The starting design is a nanobody set against germin, a bacterial protein, of which the sequence here may be a single domain.

Target: MKIIKNGTQPYIKEQLKDYFTGDVGLDMLFEADEPSNVSFGHVNFMPESRTKWHTHPRGQILIVTSGQGYIQIEGEDKEYIKCGDIVWIDANEKHWHGATKTTKMSHIAIQENKNGNNVTWLEEVSNQEYLL

Starting nanobody: QVQLQESGGGLVQAGGSLRLSCAASGTILSKNQVGWYRQAPGKEREFVATIPPFGFINYADSVKGRFTISRDNAKNTVYLQMNSLKPEDTAVYYCAVWVLGRAGDPYWGQGTQVTVSS

Computed backbone of the complex, before any changes:
């Protein structure tokens, strides 16, 4: 059994600037031992901040832990998500997620490695796209 | 253009060590996920190790404790230190990079041959 204690890991911010827009930080990372391929991150978004467009080869689970945010699948309408919501994103679906214009959002992200990779990062979500 | 060039392969006796290098042009390796993969004759290409721009380094079970992936950002180069080599490690080793903003498969290098004699 492993317990990952909250508040015991370094806060990661600078390394995220190429993958996220705006003020985003990561305060908890975990990767399961074999035979599992699961990895876990707890991500904190300031207002207007968000991911770039991206895909996951084995899909992704988001669990909103505080605040309010958005998620959008390419070609679909933006969807509102809030604390307590769980989102399943299918394998290779191009998407982004982040906070609302005026509120913070935090979520757990859970994904699986496929051949050592769990994500493909794509283009930035423009302010125009974000506000639609 | 993204180009990857592997080097450092060769013939080595079992129990020996090699250090592979993957040098890149056209992309910054420290900003991307980079990996080592290998392919033995008649087999599918298999995962060896990955180093992300942030987060955890990942290893295949077969190489854990023997291989170490690392990065030299000043040289735009990723390394694979291979220790305690076994005949089963014999393969062509490939470097791969998932370039930020590019959909689809990673870019691949041309490969470097590693041969471990018993």
């Amino acid at each position: 059994m492993k317990i990952i204690k909250n508040g015991t890991q370094p806060y990661i911010k600078e390394q995220l600037k190429d993958y996220f827009t705006g003020d985003v930080g990561l305060d908890m990372l975990f990767e399961a031992d074999e035979p599992s391929n699961v990895s876990f991150g707890h991500v904190n978004f300031m207002p207007e901040s968000r991911t770039k467009w991206h895909t996951h080869p084995r899909g992704q689970i988001l669990i909103v832990t505080s605040g309010q945010g958005y998620i959008q699948i390419e070609g679909e309408d933006k969807e509102y998500i809030k604390c307590g919501d769980i989102v399943w994103i299918d394998a290779n679906e191009k998407h982004w997620h982040g906070a609302t214009k005026t509120t913070k959002m935090s979520h757990i992200a859970i994904q699986e490695n496929k051949n050592g990779n769990n994500v493909t990062w794509l283009e930035e979500v423009s302010n125009q796209e974000y506000l639609l | 253009q993204v180009q990857l060039q592997e080097s450092g392969g060769g013939l080595v006796q079992a129990g020996g060590s090699l250090r592979l290098s993957c040098a890149a042009s056209g992309t910054i390796l420290s900003k991307n996920q980079v990996g080592w993969y290998r392919q033995a004759p008649g087999k599918e290409r298999e995962f060896v190790a990955t180093i992300p721009p942030f987060g955890f380094i990942n290893y295949a079970d077969s190489v854990k404790g023997r291989f170490t992936i690392s990065r030299d950002n000043a040289k735009n180069t990723v390394y694979l230190q291979m220790n305690s080599l076994k005949p089963e490690d014999t393969a062509v080793y490939y470097c791969a990079v998932w370039v930020l903003g590019r959909a689809g498969d990673p870019y691949w290098g041309q490969g470097t041959q590693v041969t471990v004699s018993s």

Numbering runs sequentially along each chain, with no antibody scheme. Every structure here is computed, and every binding outcome is a prediction drawn from a modeled interface.

The nanobody's CDR2 lays F54 against target Q15, L16, Y19 and L26, and F56 along the target strand from L29 to E31. In CDR1, K31 pairs with target D18. In CDR3, L100 rests on target D18, Y19 and W121, while G101 bonds backbone to backbone with that W121. Binder Q33, Y37, F47, T50 and W98 gather around the target loop from N115 to N117.

Each mutant is built on the incumbent, the best design so far, and compared with it.

## Mutant 1: position 56

The swap is F to Y at position 56, where the ring lies against target L29, F30 and E31. The variant is predicted to perform on par with the incumbent. Tyrosine keeps the packing and adds a hydrogen bond to the backbone of target L29, with no evident benefit. The starting design stays.

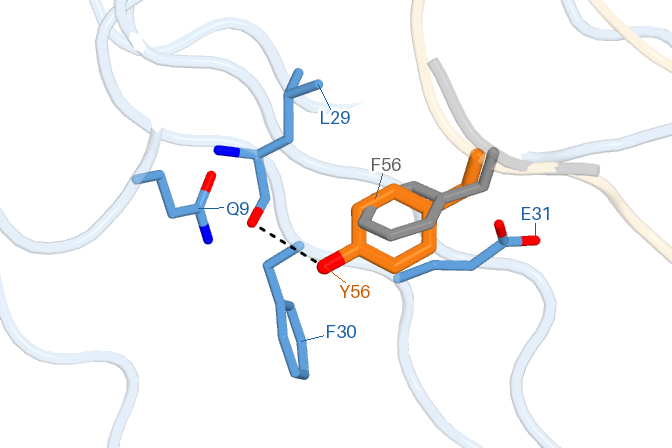
F to Y at position 56 beside target L29, F30 and E31, with the old side chain gray, the new one orange and target residues blue. Dashes in these pictures mark polar contacts in a single prediction; the text counts only contacts that most of the models share.

## Mutant 2: positions 54, 58 and 104

The swaps are F to W at position 54, N to R at 58 and G to S at 104. F54 sits against target Q15, L16, Y19 and L26, N58 hydrogen-bonds to target E31, and G104 has no lasting contact.

Together they are predicted to help binding, and all are carried forward. W54 covers the same patch with a larger ring. R58 forms salt bridges with target E31 and E34, bonds to target N37 and leans on target N113, while S104 just grazes target T120. Added nonpolar surface and charge pairing are both plausible causes, but this mutant cannot separate them.

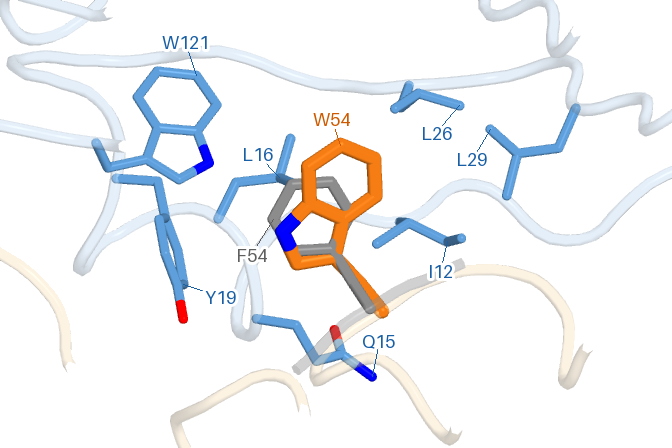
F to W at position 54 among target Q15, L16, Y19, L26 and W121.

## Mutant 3: position 58

Next comes R to Y at position 58, where arginine pairs with target E31 and E34. The computed outcome is a loss of binding, and the model finds no reliable pose. A neutral, rigid ring probably cannot replace a flexible positive side chain beside these acids. R58 stays.

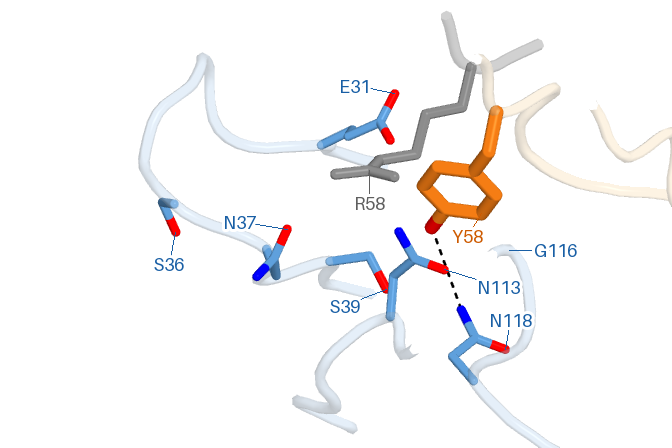
R to Y at position 58 near target E31, N37 and N113.

## Mutant 4: position 31

The swap is K to N at position 31. The lysine makes a salt bridge with target D18 and a backbone hydrogen bond to target Y19.

The model estimates that this boosts binding, so N31 joins the incumbent. The backbone bond persists, and a hydrogen bond to D18 replaces the salt bridge. Exposed salt bridges often contribute little, and a shorter side chain may cost less to hold in place.

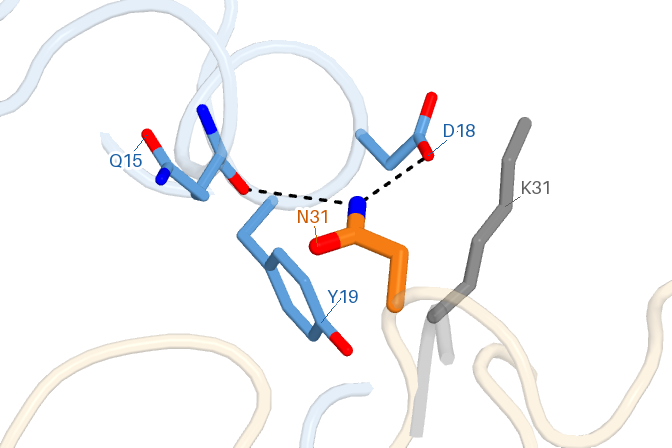
K to N at position 31 beside target Q15, D18 and Y19.

## Mutant 5: position 53

Here the swap is P to W at position 53, whose proline rests on target Y19. The interface is predicted to bind far worse, and its geometry becomes uncertain. Proline is compact and restrains the backbone, so tryptophan may both crowd Y19 and loosen CDR2. P53 stays.

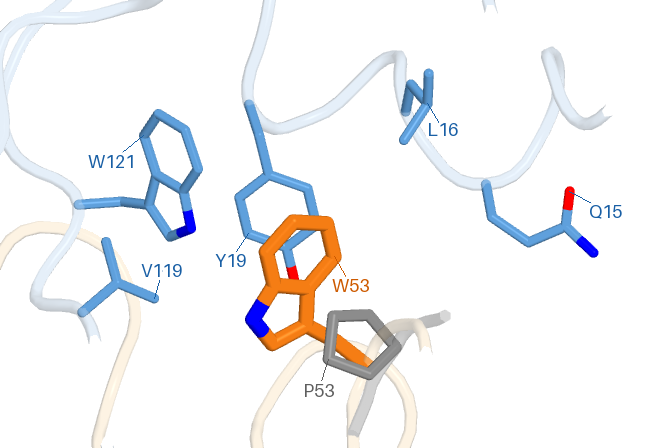
P to W at position 53 near target L16, Y19 and W121.

## Mutant 6: positions 32, 54 and 103

The swaps are N to G at position 32, W to R at 54 and A to G at 103. N32 brushes target Y19, and A103 brushes target T120 and L122. W54 now nestles among target Q15, L16, Y19, F20, L26 and W121.

This variant is predicted to perform far worse than the incumbent, with no dependable pose, and is dropped. Placing a charge in a largely nonpolar pocket is a likely cost, though the glycines could also slacken their loops.

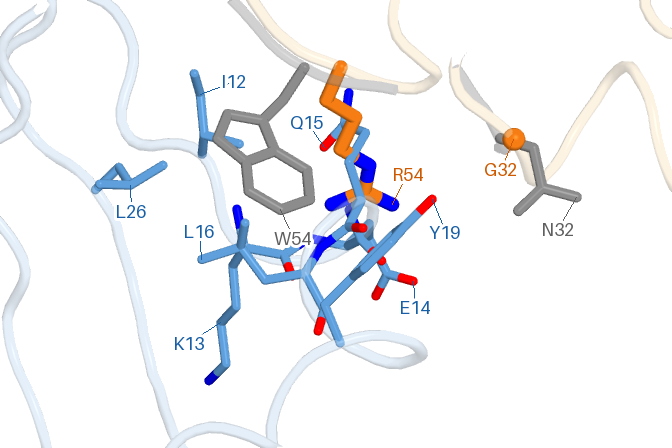
W to R at position 54 and N to G at 32, laid onto the incumbent's pose near target Q15, L16, Y19 and L26.

## Mutant 7: positions 56 and 100

F to Y at position 56 returns, along with L to F at 100. F56 lies along target L29 to E31, and L100 touches target D18, Y19 and W121.

The pair is predicted to hinder binding severely, leaving no trustworthy placement, and neither is kept. Since Y56 is harmless in mutant 1, suspicion falls on F100, whose flat ring may not fit where leucine does.

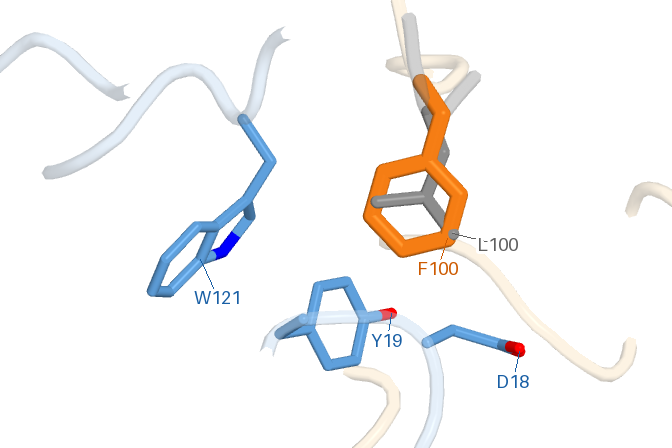
L to F at position 100 beside target D18, Y19 and W121.

## Mutant 8: positions 33 and 98

The swaps are Q to N at position 33 and W to N at 98. Q33 hydrogen-bonds to target N117 and the backbone of target G116, and W98 lies against that same N117.

The modeled outcome is a large loss of binding, without a settled pose, so the incumbent stands. Both side chains shrink and may no longer reach the target loop, but their shares of the loss are unknown.

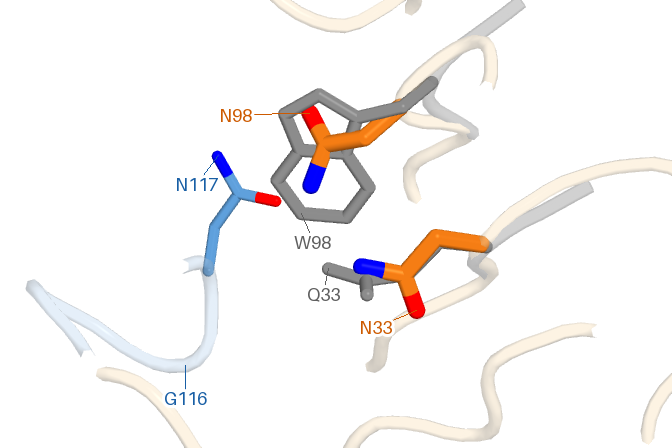
Q to N at position 33 and W to N at 98, laid onto the incumbent's pose beside target G116 and N117.

## Mutant 9: position 56

F to Y at position 56 is tried alone on the current incumbent, where F56 still meets target L29, F30 and E31. The model estimates that it boosts binding, and Y56 is carried forward.

The hydroxyl bonds to the backbone of target L29 just as in mutant 1, so these contacts do not explain the different result. A swap's value may depend on the rest of the design. This mutant also points to F100 as the problem in mutant 7.

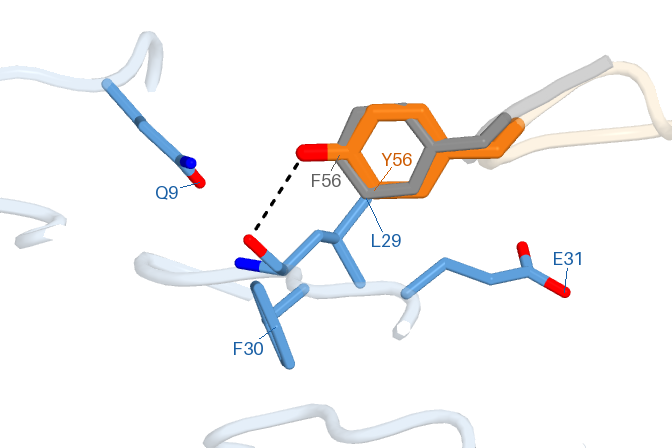
F to Y at position 56 near target Q9, L29, F30 and E31.

## Mutant 10: positions 54, 58 and 102

The swaps are W to F at position 54, R to N at 58 and R to K at 102. W54 fills its pocket, R58 engages target E31 and N113, and R102 skims target T120 to L122.

The interface is predicted to bind far worse, and the mutant is dropped. F54 misses target F20 and W121, N58 keeps only a hydrogen bond to target E31, and K102 remains peripheral. The thinner contacts at 54 and 58 are the likeliest causes.

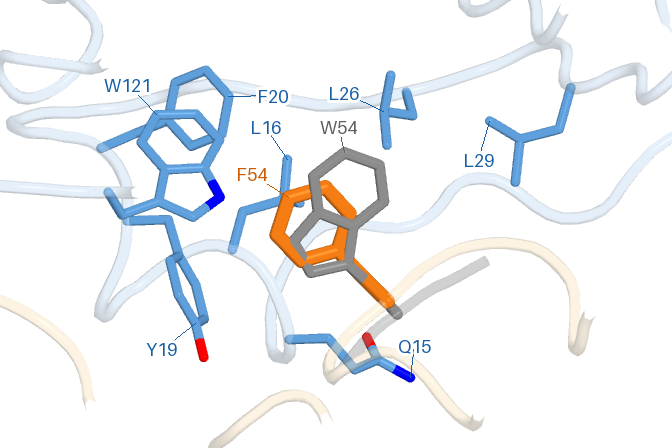
W to F at position 54 among target L16, Y19, F20, L26 and W121.

## Mutant 11: position 33

The swap is Q to Y at position 33, where glutamine bonds to target G116 and N117. The variant is predicted to perform far worse than the incumbent and cannot be placed reliably. A bulky ring probably cannot reproduce the amide's hydrogen bonds to this loop. Q33 stays.

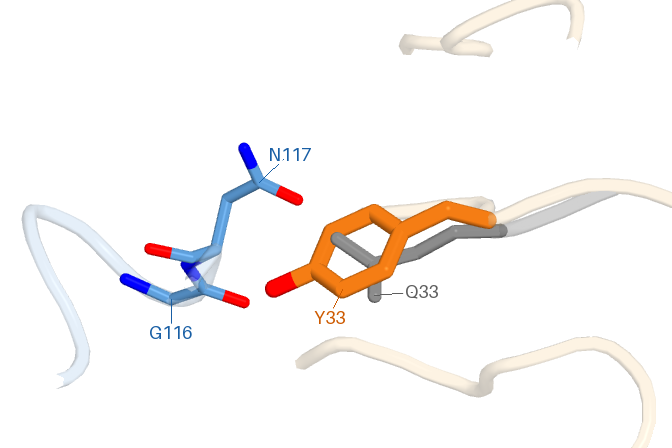
Q to Y at position 33, laid onto the incumbent's pose beside target G116 and N117.

## Mutant 12: positions 32 and 102

The swaps are N to L at position 32 and R to K at 102. N32 only grazes target Y19, and R102 only grazes target T120, W121 and L122.

The pair is predicted to help binding, and both are kept. Their own contacts remain marginal, but binder N31 now packs against target Q15 and binder W54 reaches target L29. The benefit may be indirect, through a small shift in how the loops sit, and neither swap can be credited alone.

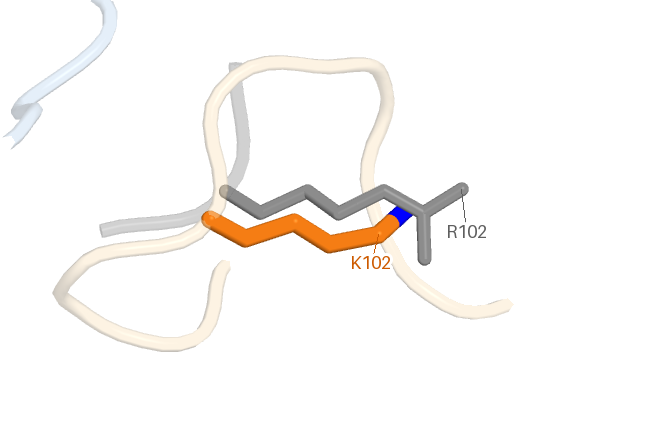
R to K at position 102, with no target residue close enough to be drawn.

## Mutant 13: position 32

Next is L to F at position 32, where leucine lightly touches target Y19. The computed outcome is a large loss of binding, with no credible pose, so L32 stays. So slight a contact hardly explains this, though the ring might displace CDR1 and its neighboring contacts.

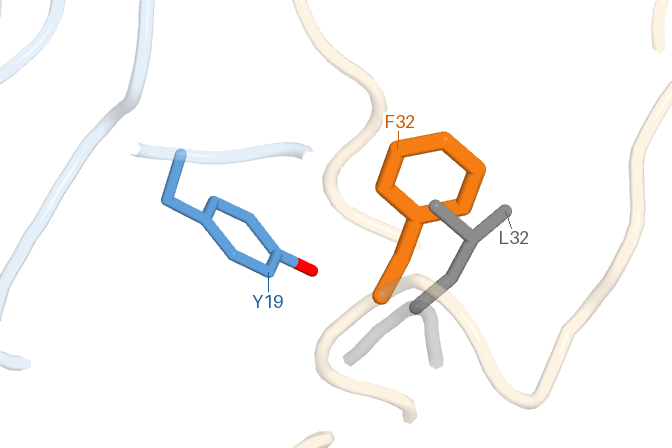
L to F at position 32 beside target Y19.

## Mutant 14: position 58

R to N at position 58 now comes alone. The arginine forms a salt bridge with target E31 and hydrogen-bonds to target N113 and the G116 backbone.

The model estimates that the swap diminishes binding, and R58 stays. Asparagine makes only glancing contact with E31 and N113, suggesting that the site needs arginine's reach, its charge or both.

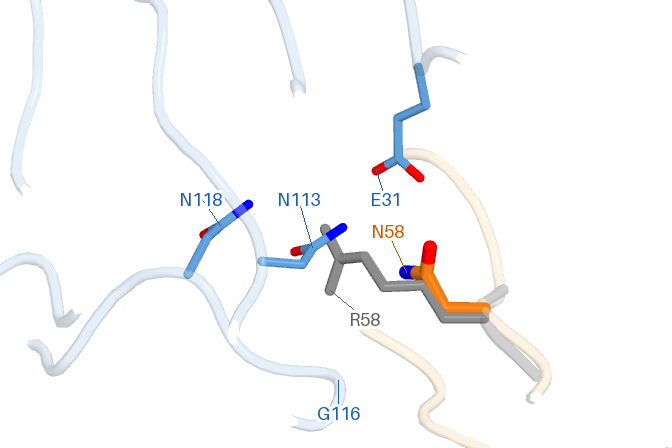
R to N at position 58 near target E31, N113 and G116.

## Mutant 15: position 50

The swap is T to V at position 50. Threonine sits against target G116 and hydrogen-bonds to its backbone.

The interface is predicted to bind better, and V50 is carried forward. Valine keeps the packing without the hydrogen bond, while binder F47 gains a backbone bond to target N115. Replacing a hydroxyl with a methyl may avoid the cost of burying a polar group and let the target loop settle against the framework.

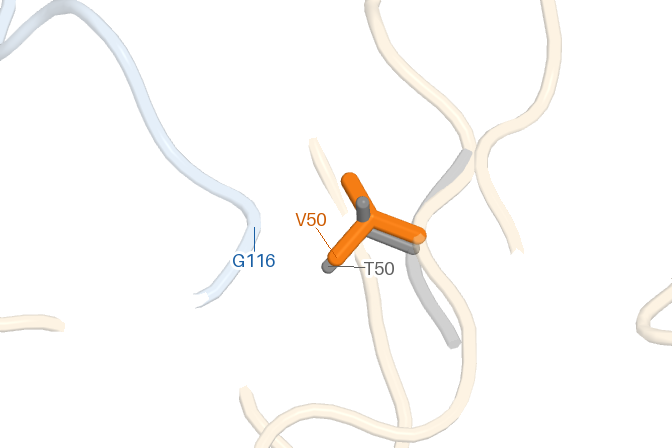
T to V at position 50 against target G116.

## Mutant 16: positions 32, 33 and 58

The swaps are L to N at position 32, Q to N at 33 and R to N at 58. L32 brushes target Y19, Q33 bonds to target N117, and R58 holds target E31, N113 and G116.

The variant is predicted to perform far worse than the incumbent, has no reliable pose and is dropped. N58 is already costly alone, and the other swaps may deepen the loss.

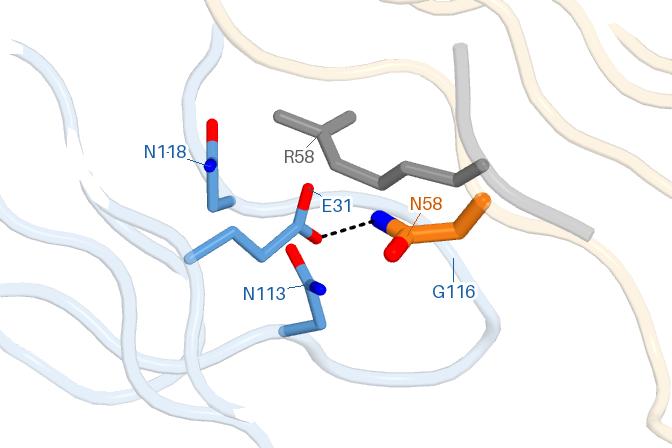
R to N at position 58 near target E31, N113, G116 and N118.

## Mutant 17: position 58

The swap is R to H at position 58, where arginine links target E31, N113 and G116. It is predicted to hinder binding severely, so R58 stays.

Histidine, shorter and mostly neutral, only skims those residues. Elsewhere, binder Y37 loses its packing and F47 its backbone bond with target N115, and W54 leaves target L26. Arginine thus seems to steady the wider interface.

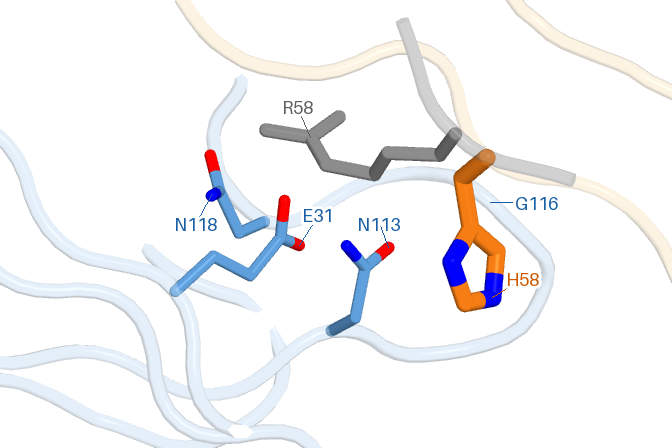
R to H at position 58 near target E31, N113 and G116.

## Mutant 18: positions 32, 50 and 98

The swaps are L to W at position 32, V to T at 50 and W to Y at 98. L32 grazes target Y19, V50 rests on target G116, and W98 covers target N117.

The modeled outcome is a large loss of binding, with the pose unresolved, and none is kept. W32 may repeat the trouble seen with F32, and T50 undoes an earlier gain. The effect of Y98 cannot be separated from theirs.

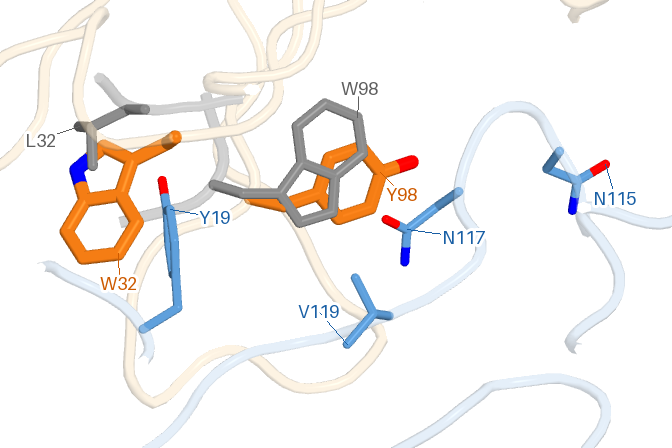
L to W at position 32 and W to Y at 98 near target Y19, N115, N117 and V119.

## What the target wants

The best design is mutant 15, predicted to bind far better than the start, with a confidently modeled interface. It carries N31, L32, V50, W54, Y56, R58, K102 and S104.

Final nanobody: QVQLQESGGGLVQAGGSLRLSCAASGTILSNLQVGWYRQAPGKEREFVAVIPPWGYIRYADSVKGRFTISRDNAKNTVYLQMNSLKPEDTAVYYCAVWVLGKASDPYWGQGTQVTVSS

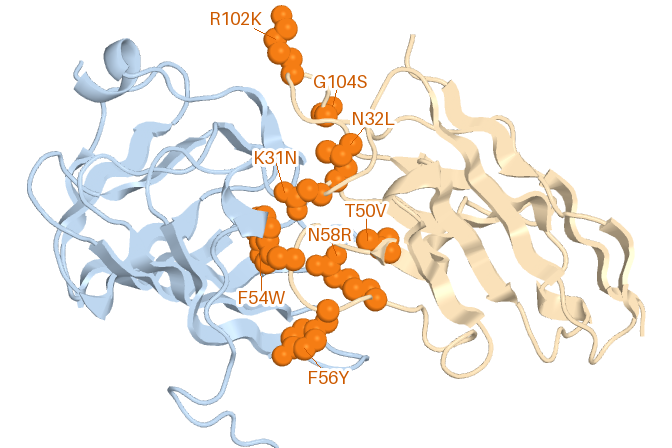
The whole final complex, with the target pale blue, the binder pale orange and side chains that differ from the start as orange spheres.

The predictions favor a CDR2 that combines aromatic packing with a long positive side chain. Tryptophan at 54 fills the pocket lined by target L16, Y19, F20, L26, L29 and W121, although its benefit is never isolated. Tyrosine at 56 covers target L29 to E31, and its hydroxyl ends up bonded to target Q9. Arginine at 58 joins target E31 to N113 and G116, where tyrosine, asparagine and histidine all fare worse.

Around target D18 and Y19, the predictions favor modest side chains: asparagine at 31, proline at 53 and leucine at 100. Against the target loop from N115 to N117, they favor glutamine at 33 and nonpolar valine at 50, supported by binder Y37, F47 and W98. Every mutant that replaces W98 fares far worse, though always alongside other swaps.

They disfavor new aromatic bulk at binder positions 32, 33, 53 and 100, and shorter or neutral side chains at 58. On this target, fit appears to matter more than any one polar bond, since giving up a salt bridge at 31 and a hydrogen bond at 50 each improves predicted binding.